A histidine on a loop just past the end of a strand is the landmark of this site on the IrrE N-terminal-like domain-containing protein from Peptococcus. Beside it lie strands bearing leucine, valine, methionine and threonine side chains. The binder is a helical minibinder of 93 residues.

Target sequence: MYDAAAQQAISLARKLKNKYGDAESICIAKDIHILFTALSRGVTGLHVHTHRMHTIAIQKSLDPYLTRFILGHELGHYFMDKARNKLYIDPYISKNNYIERRADIFSAALILPEKIPEGFADYTSAQLARYYGVPTWTVDLIYKSYFF

Starting binder: SEEERKRKIEKYRKQLELIKKDLEKGELSPEITSIFLITIMKKAIEILKDEEKAKELQKIVEELFEMMDNGVNEGDKETIIEKFREVMEILKR

Nothing here was measured: the structures and outcomes all come from computational prediction.

At the start, the binder's first helix meets target Thr50 and the landmark His51. Its second helix lies across the strands, from target His33 and Leu35 to Val48 and Met53, and its third reaches target Thr37 and Lys60. Each trial changes the running best and is compared with it.

## Trial 1

What happens when binder Leu18 goes to Asp, Phe36 to Tyr and Phe65 to Thr, one change in each of the first three helices?

Prediction: Binding is greatly reduced, and the model cannot place the binder with confidence. Leu18 originally rests on target His51, Phe36 covers target Val48, His49, Thr50 and Met53, and Phe65 lies against target Leu35 and Thr37. Making all three more polar may weaken the packing, but no single change can be blamed.

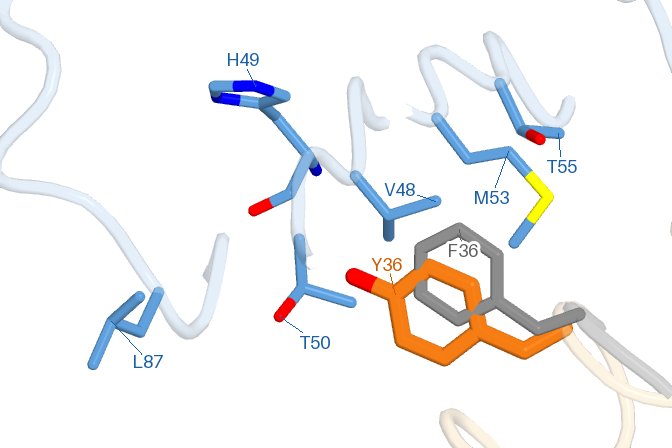
Binder Phe36 to Tyr near target Val48, His49, Thr50 and Met53, with the old side chain gray, the new one orange and target residues blue. The close-ups each come from a single predicted structure, whose polar contacts are dashed; some don't hold up in repeat predictions, and the text doesn't count them.

## Trial 2

How does the second helix respond to Glu31 to Gln, Phe36 to Trp and Lys42 to Ser?

Prediction: Affinity falls sharply, and no reliable complex emerges. Binder Glu31 had hydrogen-bonded to the side chain and backbone of target Ser40, while Lys42 only grazed target Leu35. Neutral Gln may accept those bonds less well, or Trp may be too bulky for the space Phe36 fills.

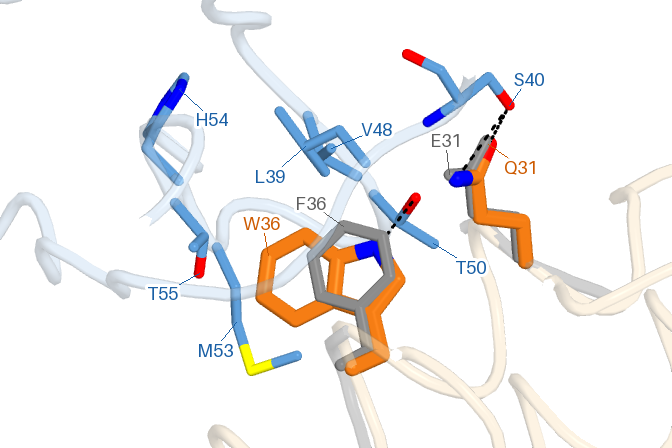
Binder Phe36 to Trp and Glu31 to Gln, with target Ser40, Val48, Thr50 and Met53.

## Trial 3

What does Leu18 to Tyr do alone in the first helix?

Prediction: The change is expected to impair binding. Both side chains pack against target His51, so the contacts do not explain the loss. A ring can stack on histidine, but the smaller Leu may simply fit better.

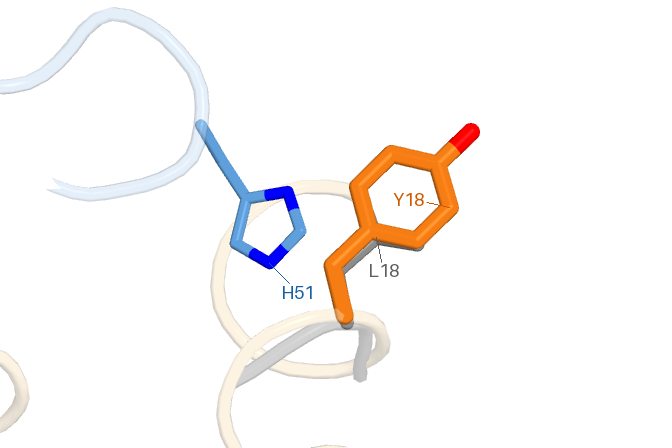
Binder Leu18 to Tyr beside target His51.

## Trial 4

What follows from Leu28 to Tyr in a binder loop, Ile40 to Asp in the second helix and Met68 to Ser in the third?

Prediction: Affinity is far lower, with the binder's position left uncertain. Leu28 only brushed target Thr50, as Met68 did target Thr37 and Ala38, but Ile40 packed on target Met53. A charge against that oily side chain is a plausible cause, though it is not tested alone.

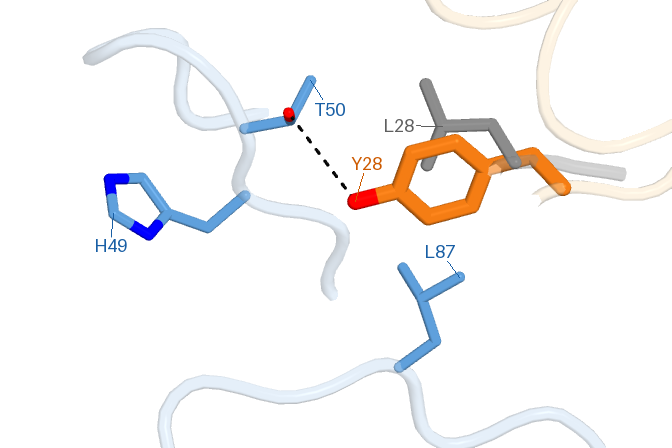
Binder Leu28 to Tyr near target His49, Thr50 and Leu87.

## Trial 5

What is the effect of Lys42 to Glu in the second helix, with Gly75 to Arg in the fourth?

Prediction: Binding is improved, and this design becomes the running best. Where Lys42 hardly reached target Leu35, Glu42 packs against target His33 and hydrogen-bonds to it. Binder Lys43 leaves His33 for a salt bridge with target Asp31, and binder Gln15 gains a hydrogen bond to the backbone of target His51. Position 75 has no lasting target contact either way, so the pairing of carboxylate and histidine is the likelier source of the gain.

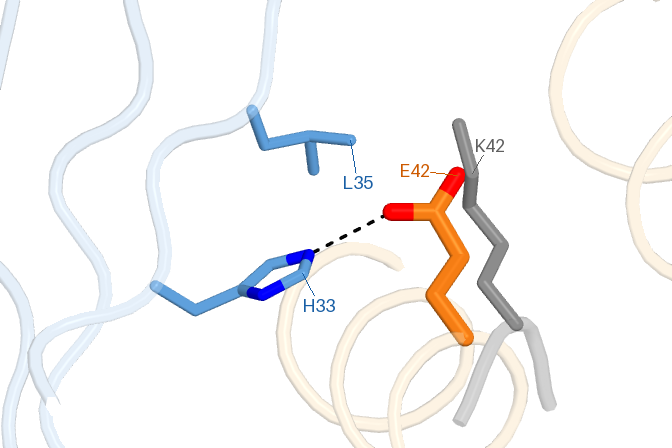
Binder Lys42 to Glu beside target His33 and Leu35.

## Trial 6

How do Ile32 to Met and Ile35 to Leu in the second helix fare alongside Met68 to Gln?

Prediction: Together they are expected to impair binding severely. Binder Met32 keeps target Val48 and extends to Leu46, Tyr88 and Pro91. Position 35 keeps target Ala57 but trades target Leu35 and Thr55 for Leu39, and binder Gln15 loses its hydrogen bond. Position 68 stays marginal. The new shapes may shift the helix on the strands, which would matter more than the extra reach.

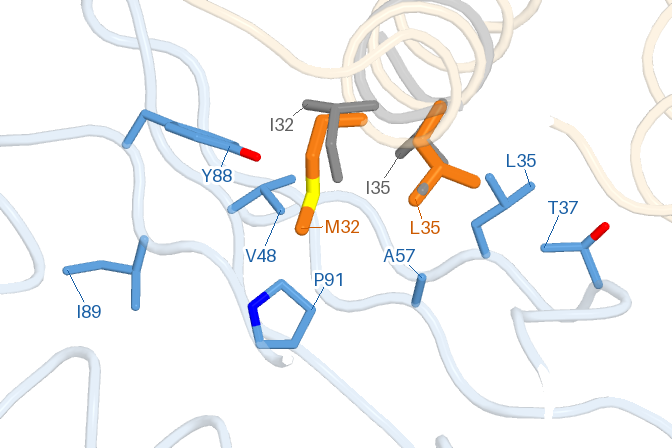
Binder Ile35 to Leu and Ile32 to Met, with target Leu35, Val48, Ala57, Tyr88 and Pro91.

## Trial 7

What about Ile38 to Met alone, also in the second helix?

Prediction: Affinity increases, and Met38 is carried forward. Either residue packs on target Leu35, so the contacts offer no clear explanation. The longer, unbranched Met may settle more easily against the strand.

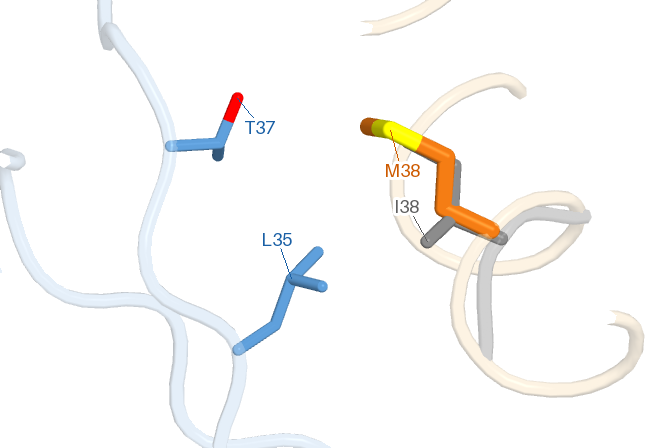
Binder Ile38 to Met beside target Leu35 and Thr37.

## Trial 8

What comes of Ser29 to Gly in a binder loop, Lys43 to Ile and Met68 to Lys?

Prediction: Binding is much reduced, and the model finds no dependable arrangement. In the running best, Lys43 pairs with target Asp31 and again leans on target His33, Met68 packs on target Ala38, and Ser29 has no steady partner. Ile cannot form the salt bridge, though a new charge at 68 or a looser loop could also contribute.

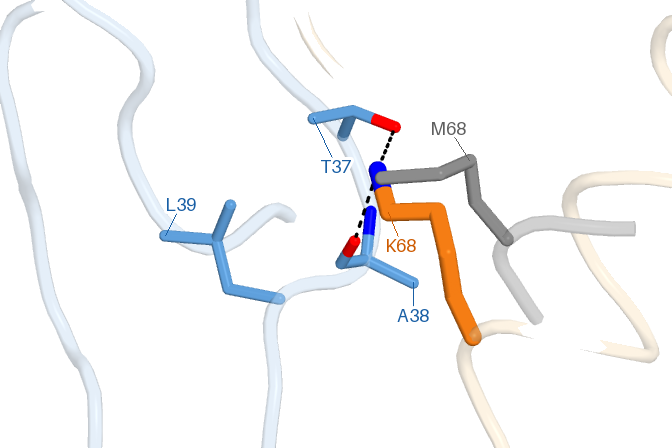
Binder Met68 to Lys near target Thr37, Ala38 and Leu39.

## Trial 9

Where do Glu10 to Ala and Tyr12 to Trp in the first helix lead when joined by Phe65 to Ser?

Prediction: Affinity is higher, and all three changes enter the running best. Binder positions 10 and 12 make no sustained target contact before or after. Ser65 gives up the ring's packing on target Leu35 and Thr37 and just skims target Lys60. The contacts do not account for the gain, but the ring appears dispensable in this design.

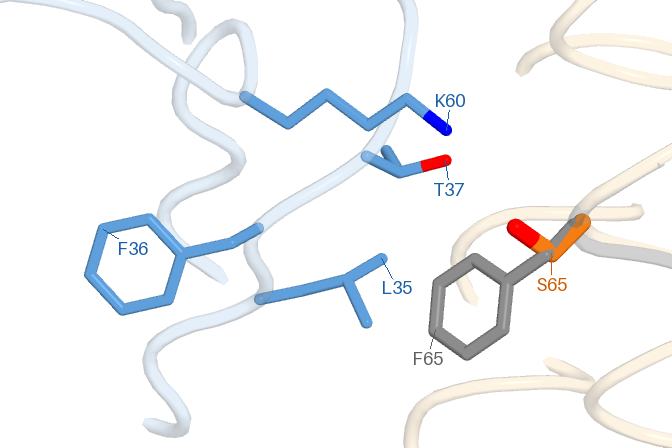
Binder Phe65 to Ser near target Leu35, Thr37 and Lys60.

## Trial 10

What do Asp22 to Ser, Phe36 to Tyr and Ser65 to Asp do across three helices?

Prediction: Affinity decreases steeply. Tyr36 retains the ring's packing and adds hydrogen bonds to the backbone of target His49 and Thr50. Asp65 hydrogen-bonds to target Thr37 and forms a salt bridge with Lys60. Ser22, however, loses the hydrogen bond to target His51. That loss may dominate, or the new polar groups may not repay the cost of shedding water.

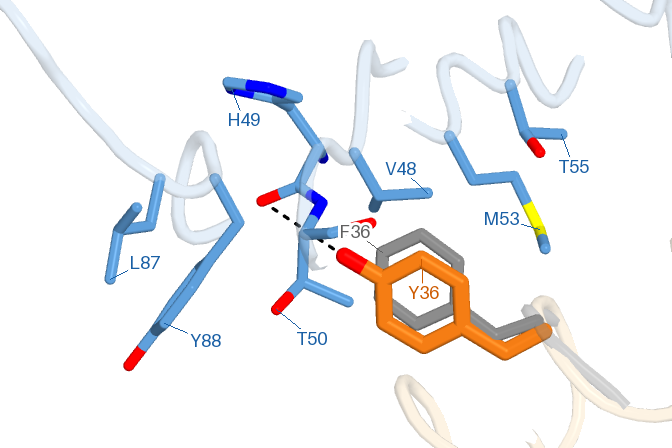
Binder Phe36 to Tyr among target Val48, His49, Thr50 and Met53.

## Trial 11

What if Phe36 goes to Leu and Thr39 to Ile, a turn apart in the second helix?

Prediction: Binding is strongly reduced. Leu36 holds only target Met53, letting go of Val48, His49 and Thr50. Ile39 packs on target His33, Leu35, Met53 and Thr55 but cannot keep the hydrogen bond that Thr39 makes to Thr55 in the running best. Binder Glu42 also loses its bond to His33. Added nonpolar contact apparently cannot replace the ring and these bonds.

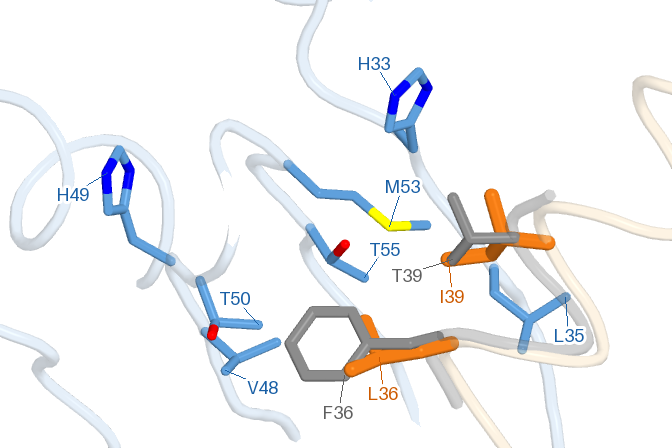
Binder Phe36 to Leu and Thr39 to Ile, with target His33, Val48, Met53 and Thr55.

## Trial 12

What results from Leu16 to Ala in the first helix and Asp50 to Ser in a binder loop?

Prediction: Binding is essentially unchanged, and the running best stands. Neither position engages the target steadily. Binder Gln15 picks up packing on target Met53 while binder Ile32 loses target Val48, with no evident net effect.

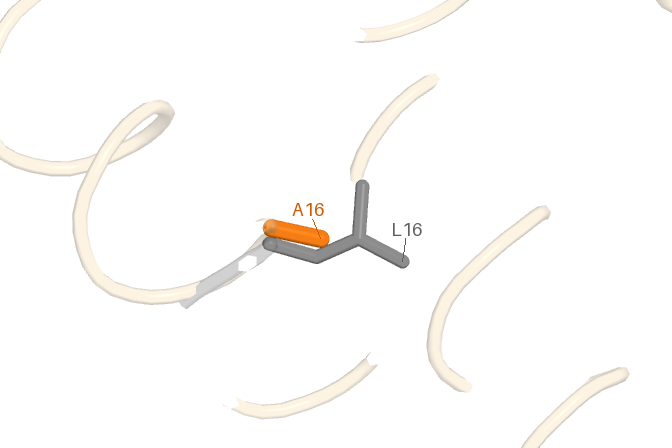
Binder Leu16 to Ala, with no target residue close enough to draw.

## Trial 13

How does the design take Leu18 to Phe and Ile19 to Val in the first helix, plus Glu31 to Asp?

Prediction: Affinity is much lower. Phe18 still packs on target His51, Val19 moves from target Thr50 to His51, and binder Asp31 scarcely reaches target Ser40, losing the hydrogen bonds. Binder Phe36 also slips off target Val48 and His49. Shorter side chains at 19 and 31 may let the binder shift, and the ring at 18 echoes trial 3.

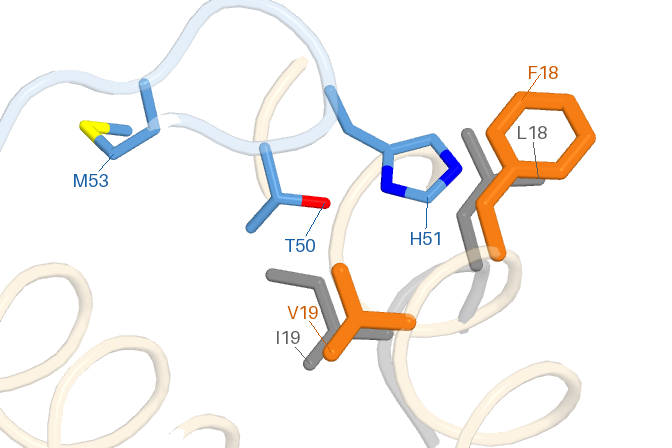
Binder Ile19 to Val and Leu18 to Phe near target Thr50, His51 and Met53.

## Trial 14

What happens with Glu27 to Lys and Asp50 to Ser, both in binder loops?

Prediction: Affinity stays about level, and neither change is kept. These positions have no persistent target contact in either form, which probably explains why their charge matters little.

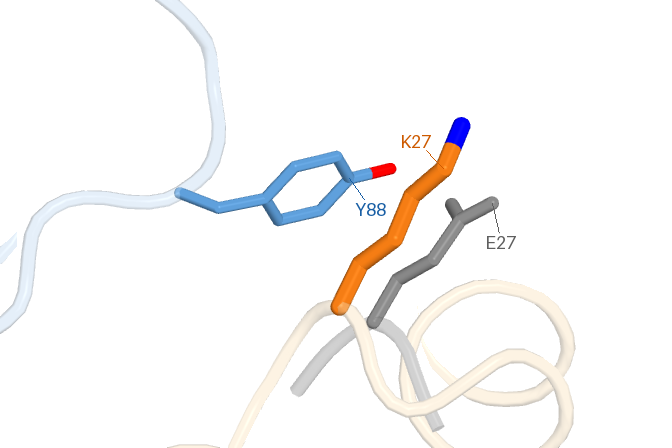
Binder Glu27 to Lys near target Tyr88.

## Trial 15

What does exchanging charges in the third helix, Lys59 to Glu and Glu66 to Lys, do?

Prediction: Binding is about the same, so the running best remains. The swap preserves the binder's net charge, and neither position holds on to the target before or after.

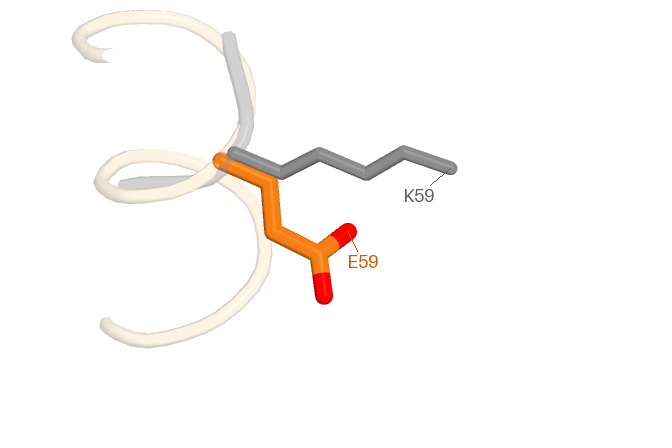
Binder Lys59 to Glu, with no target residue within drawing range.

## Trial 16

What follows when the second helix takes Phe36 to Gly, Thr39 to Gln and Ile40 to Met?

Prediction: The changes are expected to impair binding greatly. Gln39 preserves packing on target His33 and Met53 and the hydrogen bond to Thr55, and Met40 still meets Met53. Gly36, though, keeps only faint contact with Met53, and binder Lys43 no longer packs on His33. The missing ring is the likeliest cause, and glycine may also loosen the helix.

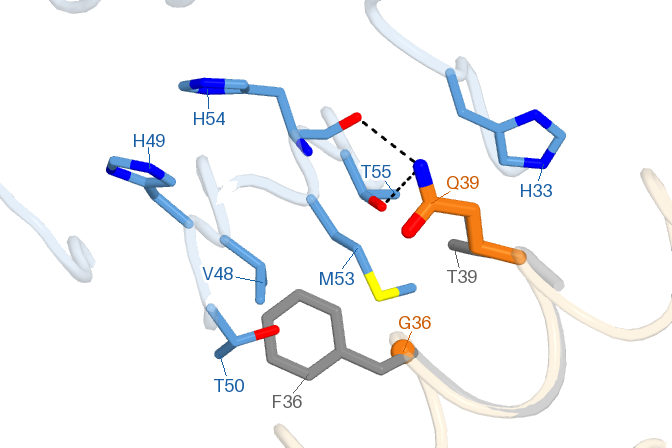
Binder Thr39 to Gln and Phe36 to Gly, with target His33, Val48, Met53 and Thr55.

## The resulting design

The overall best comes from trial 9 and carries Glu10 to Ala, Tyr12 to Trp, Ile38 to Met, Lys42 to Glu, Phe65 to Ser and Gly75 to Arg. Its predicted binding is far better than the starting binder's, and its interface is modelled with confidence.

Final binder: SEEERKRKIAKWRKQLELIKKDLEKGELSPEITSIFLMTIMEKAIEILKDEEKAKELQKIVEELSEMMDNGVNERDKETIIEKFREVMEILKR

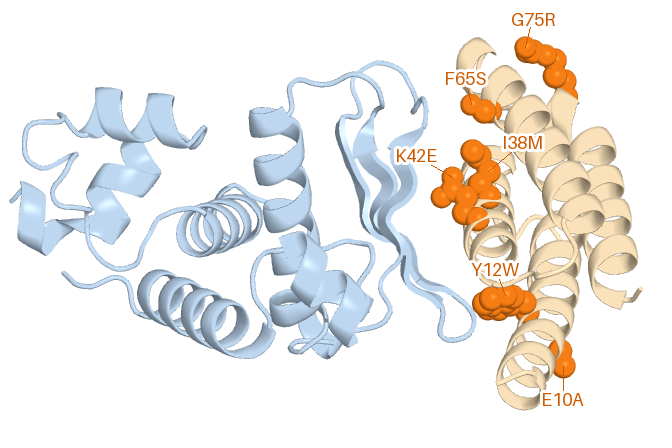
The whole final complex, with the target pale blue, the binder pale orange and side chains that differ from the start as orange spheres.

## What this target wants

The predictions favor a closely fitted, largely nonpolar second helix across the target's strands. Binder Phe36 spans target Val48 to Met53, and every design replacing it fares much worse, although always with other changes present. Around it, the favored set is Ile32, Ile35 and Ile40, with Met38 on target Leu35 and Thr37, and Thr39 hydrogen-bonded to target Thr55. Met38 is the only gain traced to a single change.

At the edges, the predictions favor matched polar partners: binder Glu31 for target Ser40, Glu42 for His33, Lys43 for Asp31, Asp69 for Lys60, and Gln15 and Asp22 for His51. Binder Leu18 and Ile19 supply aliphatic packing on target His51 and Thr50, while position 65 can be small.

They argue against a ring at binder position 18 and, less certainly, against a charge at 40, shortening Glu31, or removing the charges at 22 and 43. Extra contacts offer little predicted benefit when the same design gives up existing ones.